# Designing a minibinder against MtrA

The target is the DNA-binding response regulator MtrA, from Pseudomonadota.

Target sequence: MREPPAMPRSHRQRVKTILVVDDELASAEVLSLILEEEGYRTFCAANGQQGLARVRDVRPHLVVLDYMMPVMNGAEMGAALRASADTRDIRILMNSSLPEDAVRTHFSKYDAFLRKPYNVDVALTLIAKLLNGDQQLR

Starting binder: EEDEEEEEEEEEEELEEELKRDLKIAEVLMEQLIQYYEQFYEVAGKGGDGEETEEELEELERSMIRLFIPYIRVARRVLERLYEREEEEERQ

Here is the predicted structure of the unmutated complex.
Amino acid sequence: MREPPAMPRSHRQRVKTILVVDDELASAEVLSLILEEEGYRTFCAANGQQGLARVRDVRPHLVVLDYMMPVMNGAEMGAALRASADTRDIRILMNSSLPEDAVRTHFSKYDAFLRKPYNVDVALTLIAKLLNGDQQLR
Amino acid sequence: EEDEEEEEEEEEEELEEELKRDLKIAEVLMEQLIQYYEQFYEVAGKGGDGEETEEELEELERSMIRLFIPYIRVARRVLERLYEREEEEERQ
Repeated sequence: MREPPAMPRSHRQRVKTILVVDDELASAEVLSLILEEEGYRTFCAANGQQGLARVRDVRPHLVVLDYMMPVMNGAEMGAALRASADTRDIRILMNSSLPEDAVRTHFSKYDAFLRKPYNVDVALTLIAKLLNGDQQLR
Repeated sequence: EEDEEEEEEEEEEELEEELKRDLKIAEVLMEQLIQYYEQFYEVAGKGGDGEETEEELEELERSMIRLFIPYIRVARRVLERLYEREEEEERQ
């Protein structure tokens, strides 16, 4: 019987929750599946209005936020998150097909930016950095 | 009788919409896998030197592996929905 390789676990922390907001729901679900394989708990929303409702329900640690969405776009949702004391500290990763300069014209209070199309490795590294900085095991 | 017929129609529509959604997810995953494979082939075909080329190839391999497991999970879900549909048709 072969034992699996002994690998140290990086830490024992509460599972981080990520909300993916993107009107292209198949793309949101693809990213969600990838993030779940990395150990995150994920939820999806199709626009900023649904996104804000989900934030209240699940209280995510990070919102991955598309810019171009109907009903309520990413700048509008981002601004709403920053306006309320309950949500202003939630990490925001803007994920847009537009250049960062164009997005910053409308909303600049995000924690990181990821241009579409993106490399999955780069996205996962950035998300881990936003969520797990220097936190230590309790 | 008419209520039962409407309820069966709604169940069939819901199952079909779930199947379409899962097939679309699988399509997006496969398109991304194909793009990584094409990049891998191009990098390998250039015959570049040493450590930088090898790192690019390894990164592309990791990206493909990370997409493969979600793809398999979605494919299983599609098969399960198809089996559910077949079982319901047999219970008539």

Every structure described here, like every gain, loss or neutral effect, is estimated by computation rather than measured.

## The first binder helix and target E29 and V30

Q: What does I25→T + Q32→M do to the starting binder?

A: Predicted affinity is much higher, and both changes carry forward. I25 rested against target A26 and E29, whereas T25 keeps the E29 contact and adds a hydrogen bond to it. M32 packs against target V30, which Q32 only grazed. Binder Y36 also gains contacts with target N119 and the Y118 backbone. Either a hydroxyl beside an acid or a nonpolar chain beside a valine could explain the gain.

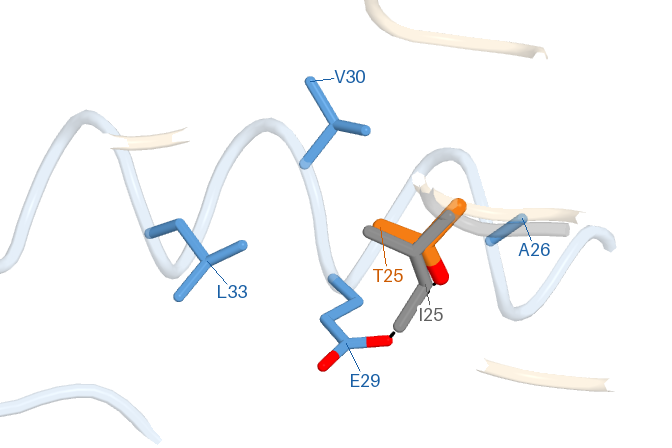
I25→T, with the old side chain gray, the new one orange, and target A26, E29, V30 and L33 blue. Only one of the repeated predictions is pictured each time, with dashes for its possible hydrogen bonds; the discussion ignores those that don't recur across predictions.

## The second binder helix and target E37, E38 and D121

Q: How does E59→Y + L60→T compare with the best design so far?

A: The predicted effect is negative. Y59 removes a like charge near target D121 and still touches it, but loses contact with target V122. T60, like L60, only skims target N119. The lost packing, or threonine's poorer fit to a helix, may outweigh the relief from repulsion.

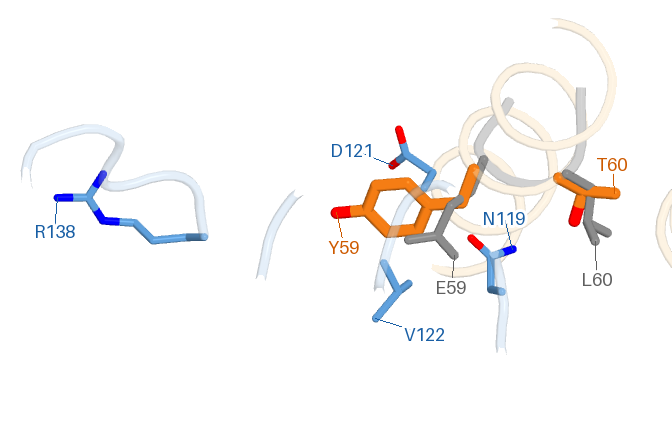
E59→Y + L60→T beside target N119, D121 and V122.

Q: What follows from G50→S + R66→K?

A: Predicted affinity is about the same, and the mutant is not kept. Binder position 50 lies in a loop without lasting target contact. K66 retains the packing against target V120 and L124 while its salt bridge moves from D121 to E38, suggesting that either long, positive side chain can serve.

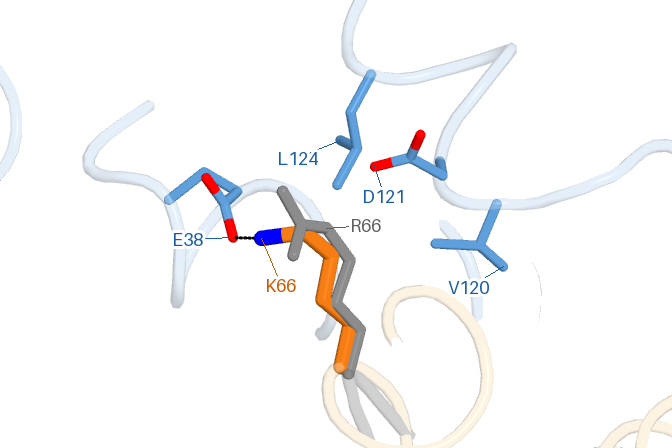
R66→K with target E38, V120, D121 and L124.

Q: How does L60→E + R66→S + P70→R + R73→L fare?

A: Predicted affinity is much lower, and the binder cannot be placed reliably. The changes remove the arginines that paired with target D121 and E37, and put a bulky charge where P70 met target L33, I34 and E37. Any of these could contribute.

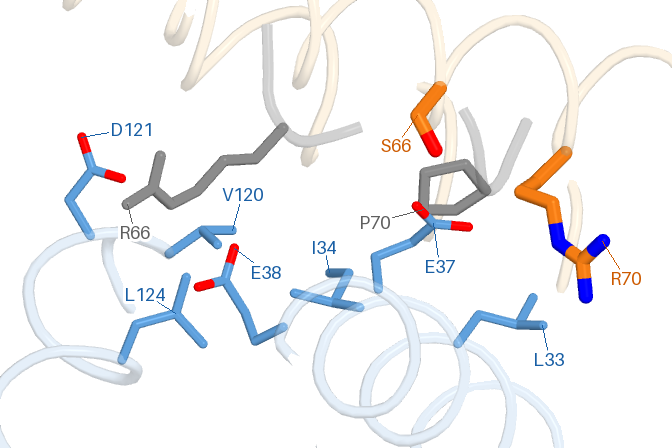
P70→R + R66→S with target L33, I34, E37, E38 and D121.

Q: What is the effect of I69→M + P70→A?

A: Predicted affinity is lower. M69 loses I69's contact with target E37, and A70 reaches target L33 but no longer I34 or E37. Binder R62, R66 and L67 also lose packing, which suggests a looser fit along the helix.

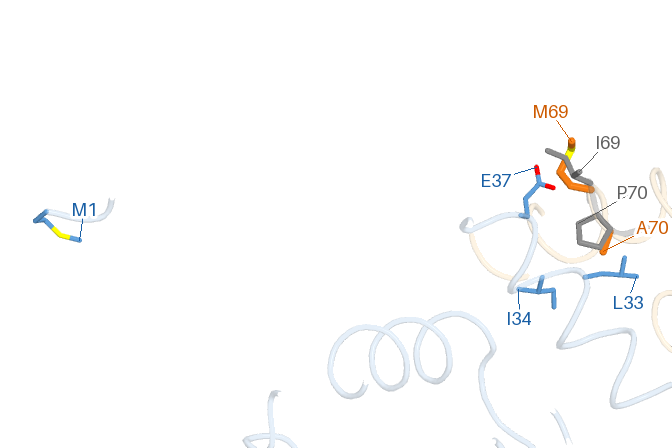
P70→A + I69→M near target L33, I34 and E37.

Q: What happens with V28→I + E59→D + L60→N + R62→L?

A: The predicted effect is strongly negative, with no dependable model of the complex. Leucine cannot replace R62's salt bridge to target D121, while D59 keeps a negative charge nearby. I28 might also crowd target V30, though the causes cannot be separated.

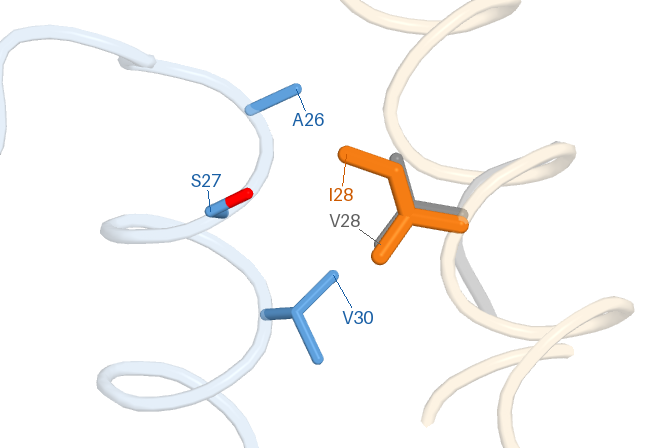
V28→I beside target A26, S27 and V30.

Q: Where does M30→V + E59→Q + R77→W + R81→E lead?

A: Predicted affinity is higher, making this the best design so far. Q59 sheds the negative charge beside target D121 and now only brushes that area. W77 trades a salt bridge with target E29 for packing against the nonpolar L33. Reduced repulsion and added hydrophobic contact are both plausible causes. Binder positions 30 and 81 make no persistent target contact before or after.

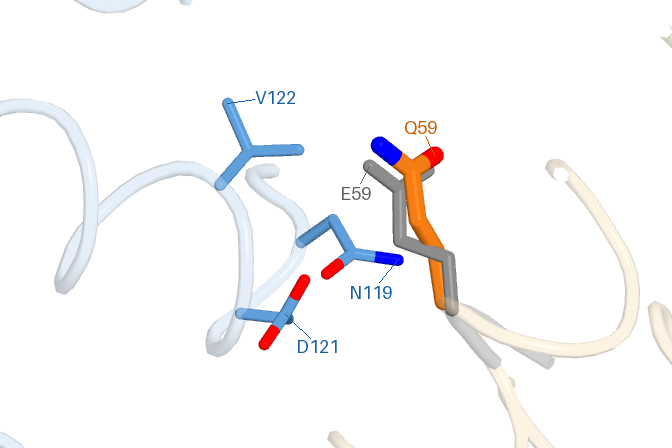
E59→Q near target N119, D121 and V122.

## Both binder helices and target Y118 to D121

Q: What does T25→E + Y36→K + L60→A + S63→G do?

A: Predicted affinity is far lower, and the new contacts are uncertain. Binder Y36 had hydrogen-bonded to the target backbone at Y118 and V120, and binder S63 to target N119 and the D121 backbone. Disrupting this network may be costly, as may placing an acid beside target E29.

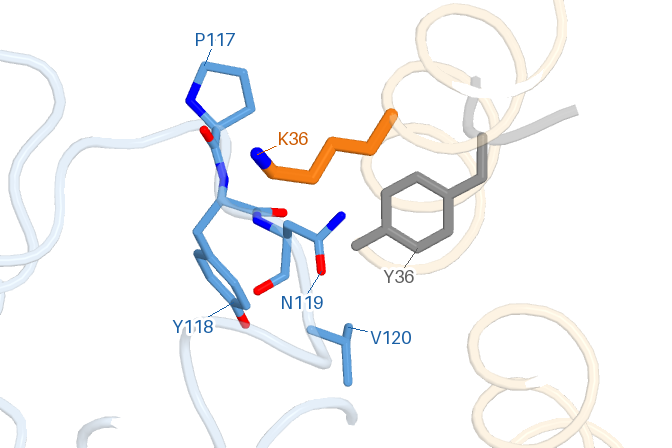
Y36→K laid onto the earlier design's pose, with target Y118, N119 and V120.

Q: How does the mutant K24→E + L29→K + S63→E + R66→L compare?

A: The predicted effect is large and negative, leaving no trustworthy binding arrangement. K29 puts a charge where leucine met target V30. Near target D121, E63 adds an acid while L66 gives up the salt bridges to it and E38, probably a poor match for this acidic patch.

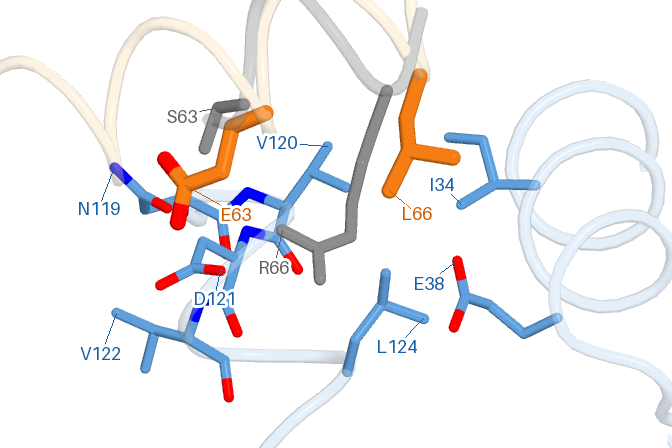
R66→L + S63→E overlaid on the earlier design's pose, with target E38, N119, D121 and L124.

Q: What comes of K24→R + M32→F + Y36→W + R66→K?

A: Predicted affinity is much lower, and the binder's position is unresolved. R66→K was tolerated earlier, so suspicion falls on the other changes. The bulkier F32 and W36 may not fit where their predecessors met target V30 and Y118 to V120.

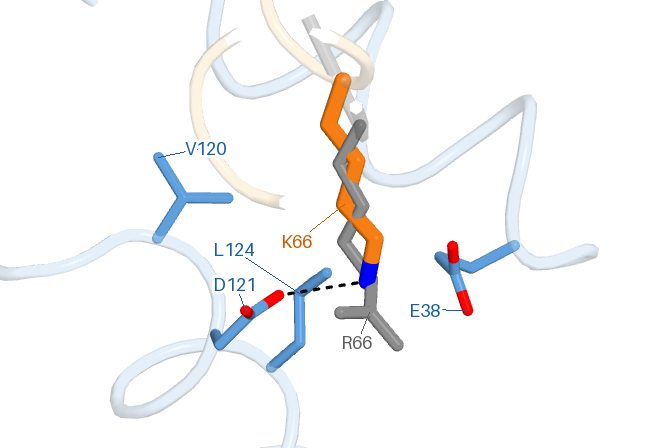
R66→K among target E38, V120, D121 and L124.

Q: What about T25→K + L29→R + L60→F + R66→Y?

A: The predicted effect is strongly negative, and no reliable complex emerges. Tyrosine cannot reproduce R66's salt bridges to target E38 and D121, and a charged R29 probably suits target V30 poorly.

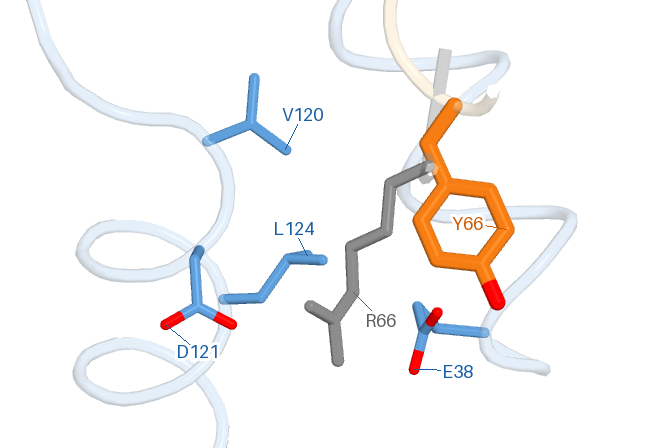
R66→Y laid onto the earlier design's pose, with target E38, V120, D121 and L124.

Q: How does Q59→I + L60→F + S63→A + L67→M turn out?

A: Predicted affinity is far lower, with the binding geometry in doubt. A63 lacks the hydroxyl that bonded to target N119 and D121, and M67 replaces a leucine that lay against target I34. The missing hydrogen bonds are a plausible cause, but no change is isolated.

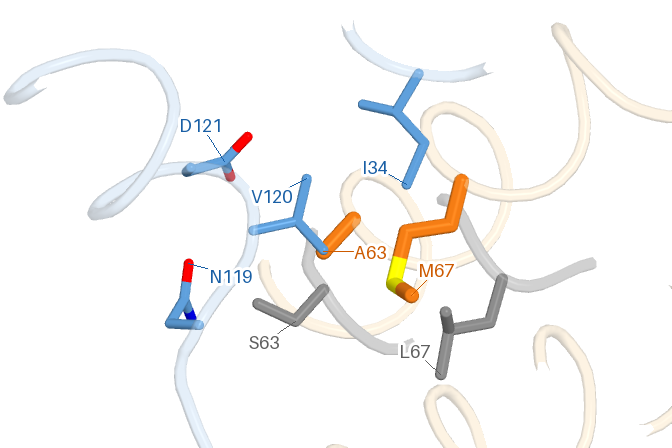
L67→M + S63→A with target I34, N119, V120 and D121.

## The target helix from A26 to E38 and the nearby loop

Q: What results from E14→S + K24→A + L29→A + P70→V?

A: The predicted effect is positive, and all four changes are kept. V70 packs against target L33 and I34 but drops proline's contact with E37. Binder A24 and A29 only graze target A26 and V30, where the longer chains had packed, and loop position 14 still has no stable target contact. Binder M32 and L67 lose packing too, so the contacts do not explain the gain. Removing a proline from within a helix may help.

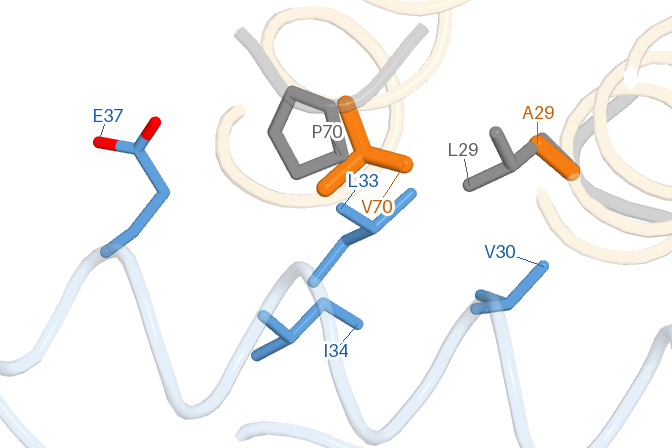
P70→V + L29→A beside target V30, L33, I34 and E37.

Q: How does R21→E + D22→T + M32→E + R66→Y compare with the best design so far?

A: Predicted affinity is much lower, and the mutant has no convincing placement. R66's salt bridges are again removed, while acids replace residues that lightly touched target E29, V30 and V120. Charge repulsion and a charge beside nonpolar surface could both add to the loss.

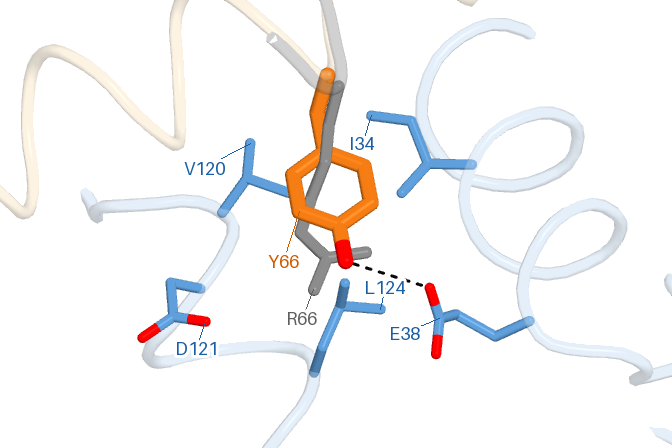
R66→Y with target I34, E38, V120, D121 and L124.

Q: What does Y36→L + W77→D do?

A: The predicted effect is strongly negative. L36 loses tyrosine's hydrogen bonds to the target backbone and scarcely reaches target N119, while D77 loses tryptophan's packing against target L33. Binder L67 regains contact with target I34, apparently too little to compensate. Either change could dominate.

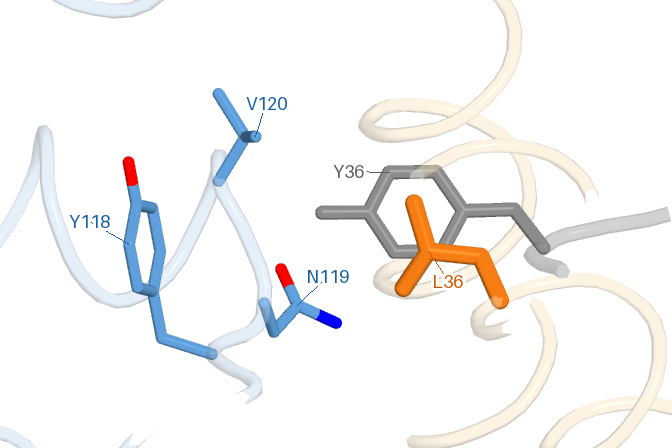
Y36→L beside target Y118, N119 and V120.

Q: What happens with T25→V + Y36→E + L60→S + R73→K?

A: The predicted effect is roughly neutral, and the changes are not kept. E36 loses the backbone hydrogen bonds but forms one with target N119, which binder position 60 still only skims. V25 packs against target A26 as well as E29, and K73 preserves the salt bridge to target E37. New packing by binder M32 and S63, against target Y118 and V120 respectively, may help offset the loss of tyrosine.

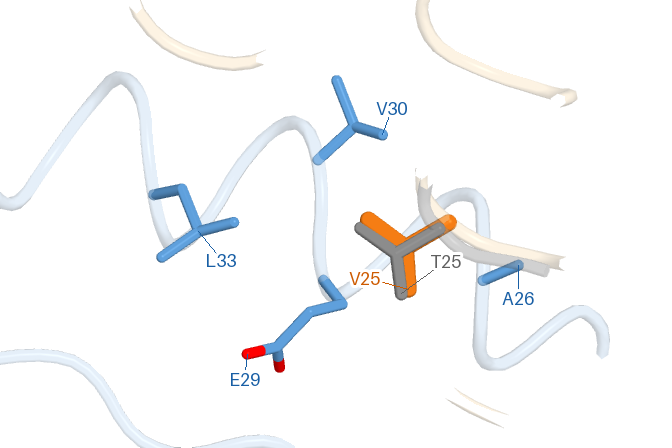
T25→V near target A26, E29, V30 and L33.

## The whole interface

The overall best design combines I25→T + Q32→M, then M30→V + E59→Q + R77→W + R81→E, then E14→S + K24→A + L29→A + P70→V. Its predicted affinity is much higher than the starting binder's, and its interface is modelled with confidence.

Final binder: EEDEEEEEEEEEESLEEELKRDLATAEVAVEMLIQYYEQFYEVAGKGGDGEETEEELEQLERSMIRLFIVYIRVARWVLEELYEREEEEERQ

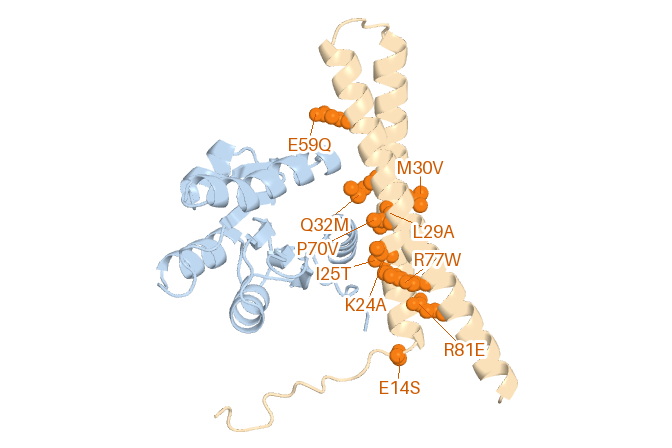
The final complex, with the target pale blue, the binder pale orange, and side chains that differ from the start as orange spheres.

The predictions favor positive side chains at binder positions 62, 66 and 73, facing target D121, E38 and E37, with lysine tolerated at 66 or 73. They also favor nonpolar side chains along target A26, V30, L33 and I34, supplied by binder V28, V70 and W77, with a small residue such as T25 against target E29. Around target Y118 to D121, they favor hydrogen bonding from binder S63 and Y36, although glutamate at 36 is tolerated alongside other changes.

The predictions disfavor mutants that remove the positive charge at binder position 62 or 66, take away the S63 hydroxyl, or put charges against target V30. Because every mutant combines changes, these preferences are inferences about single positions.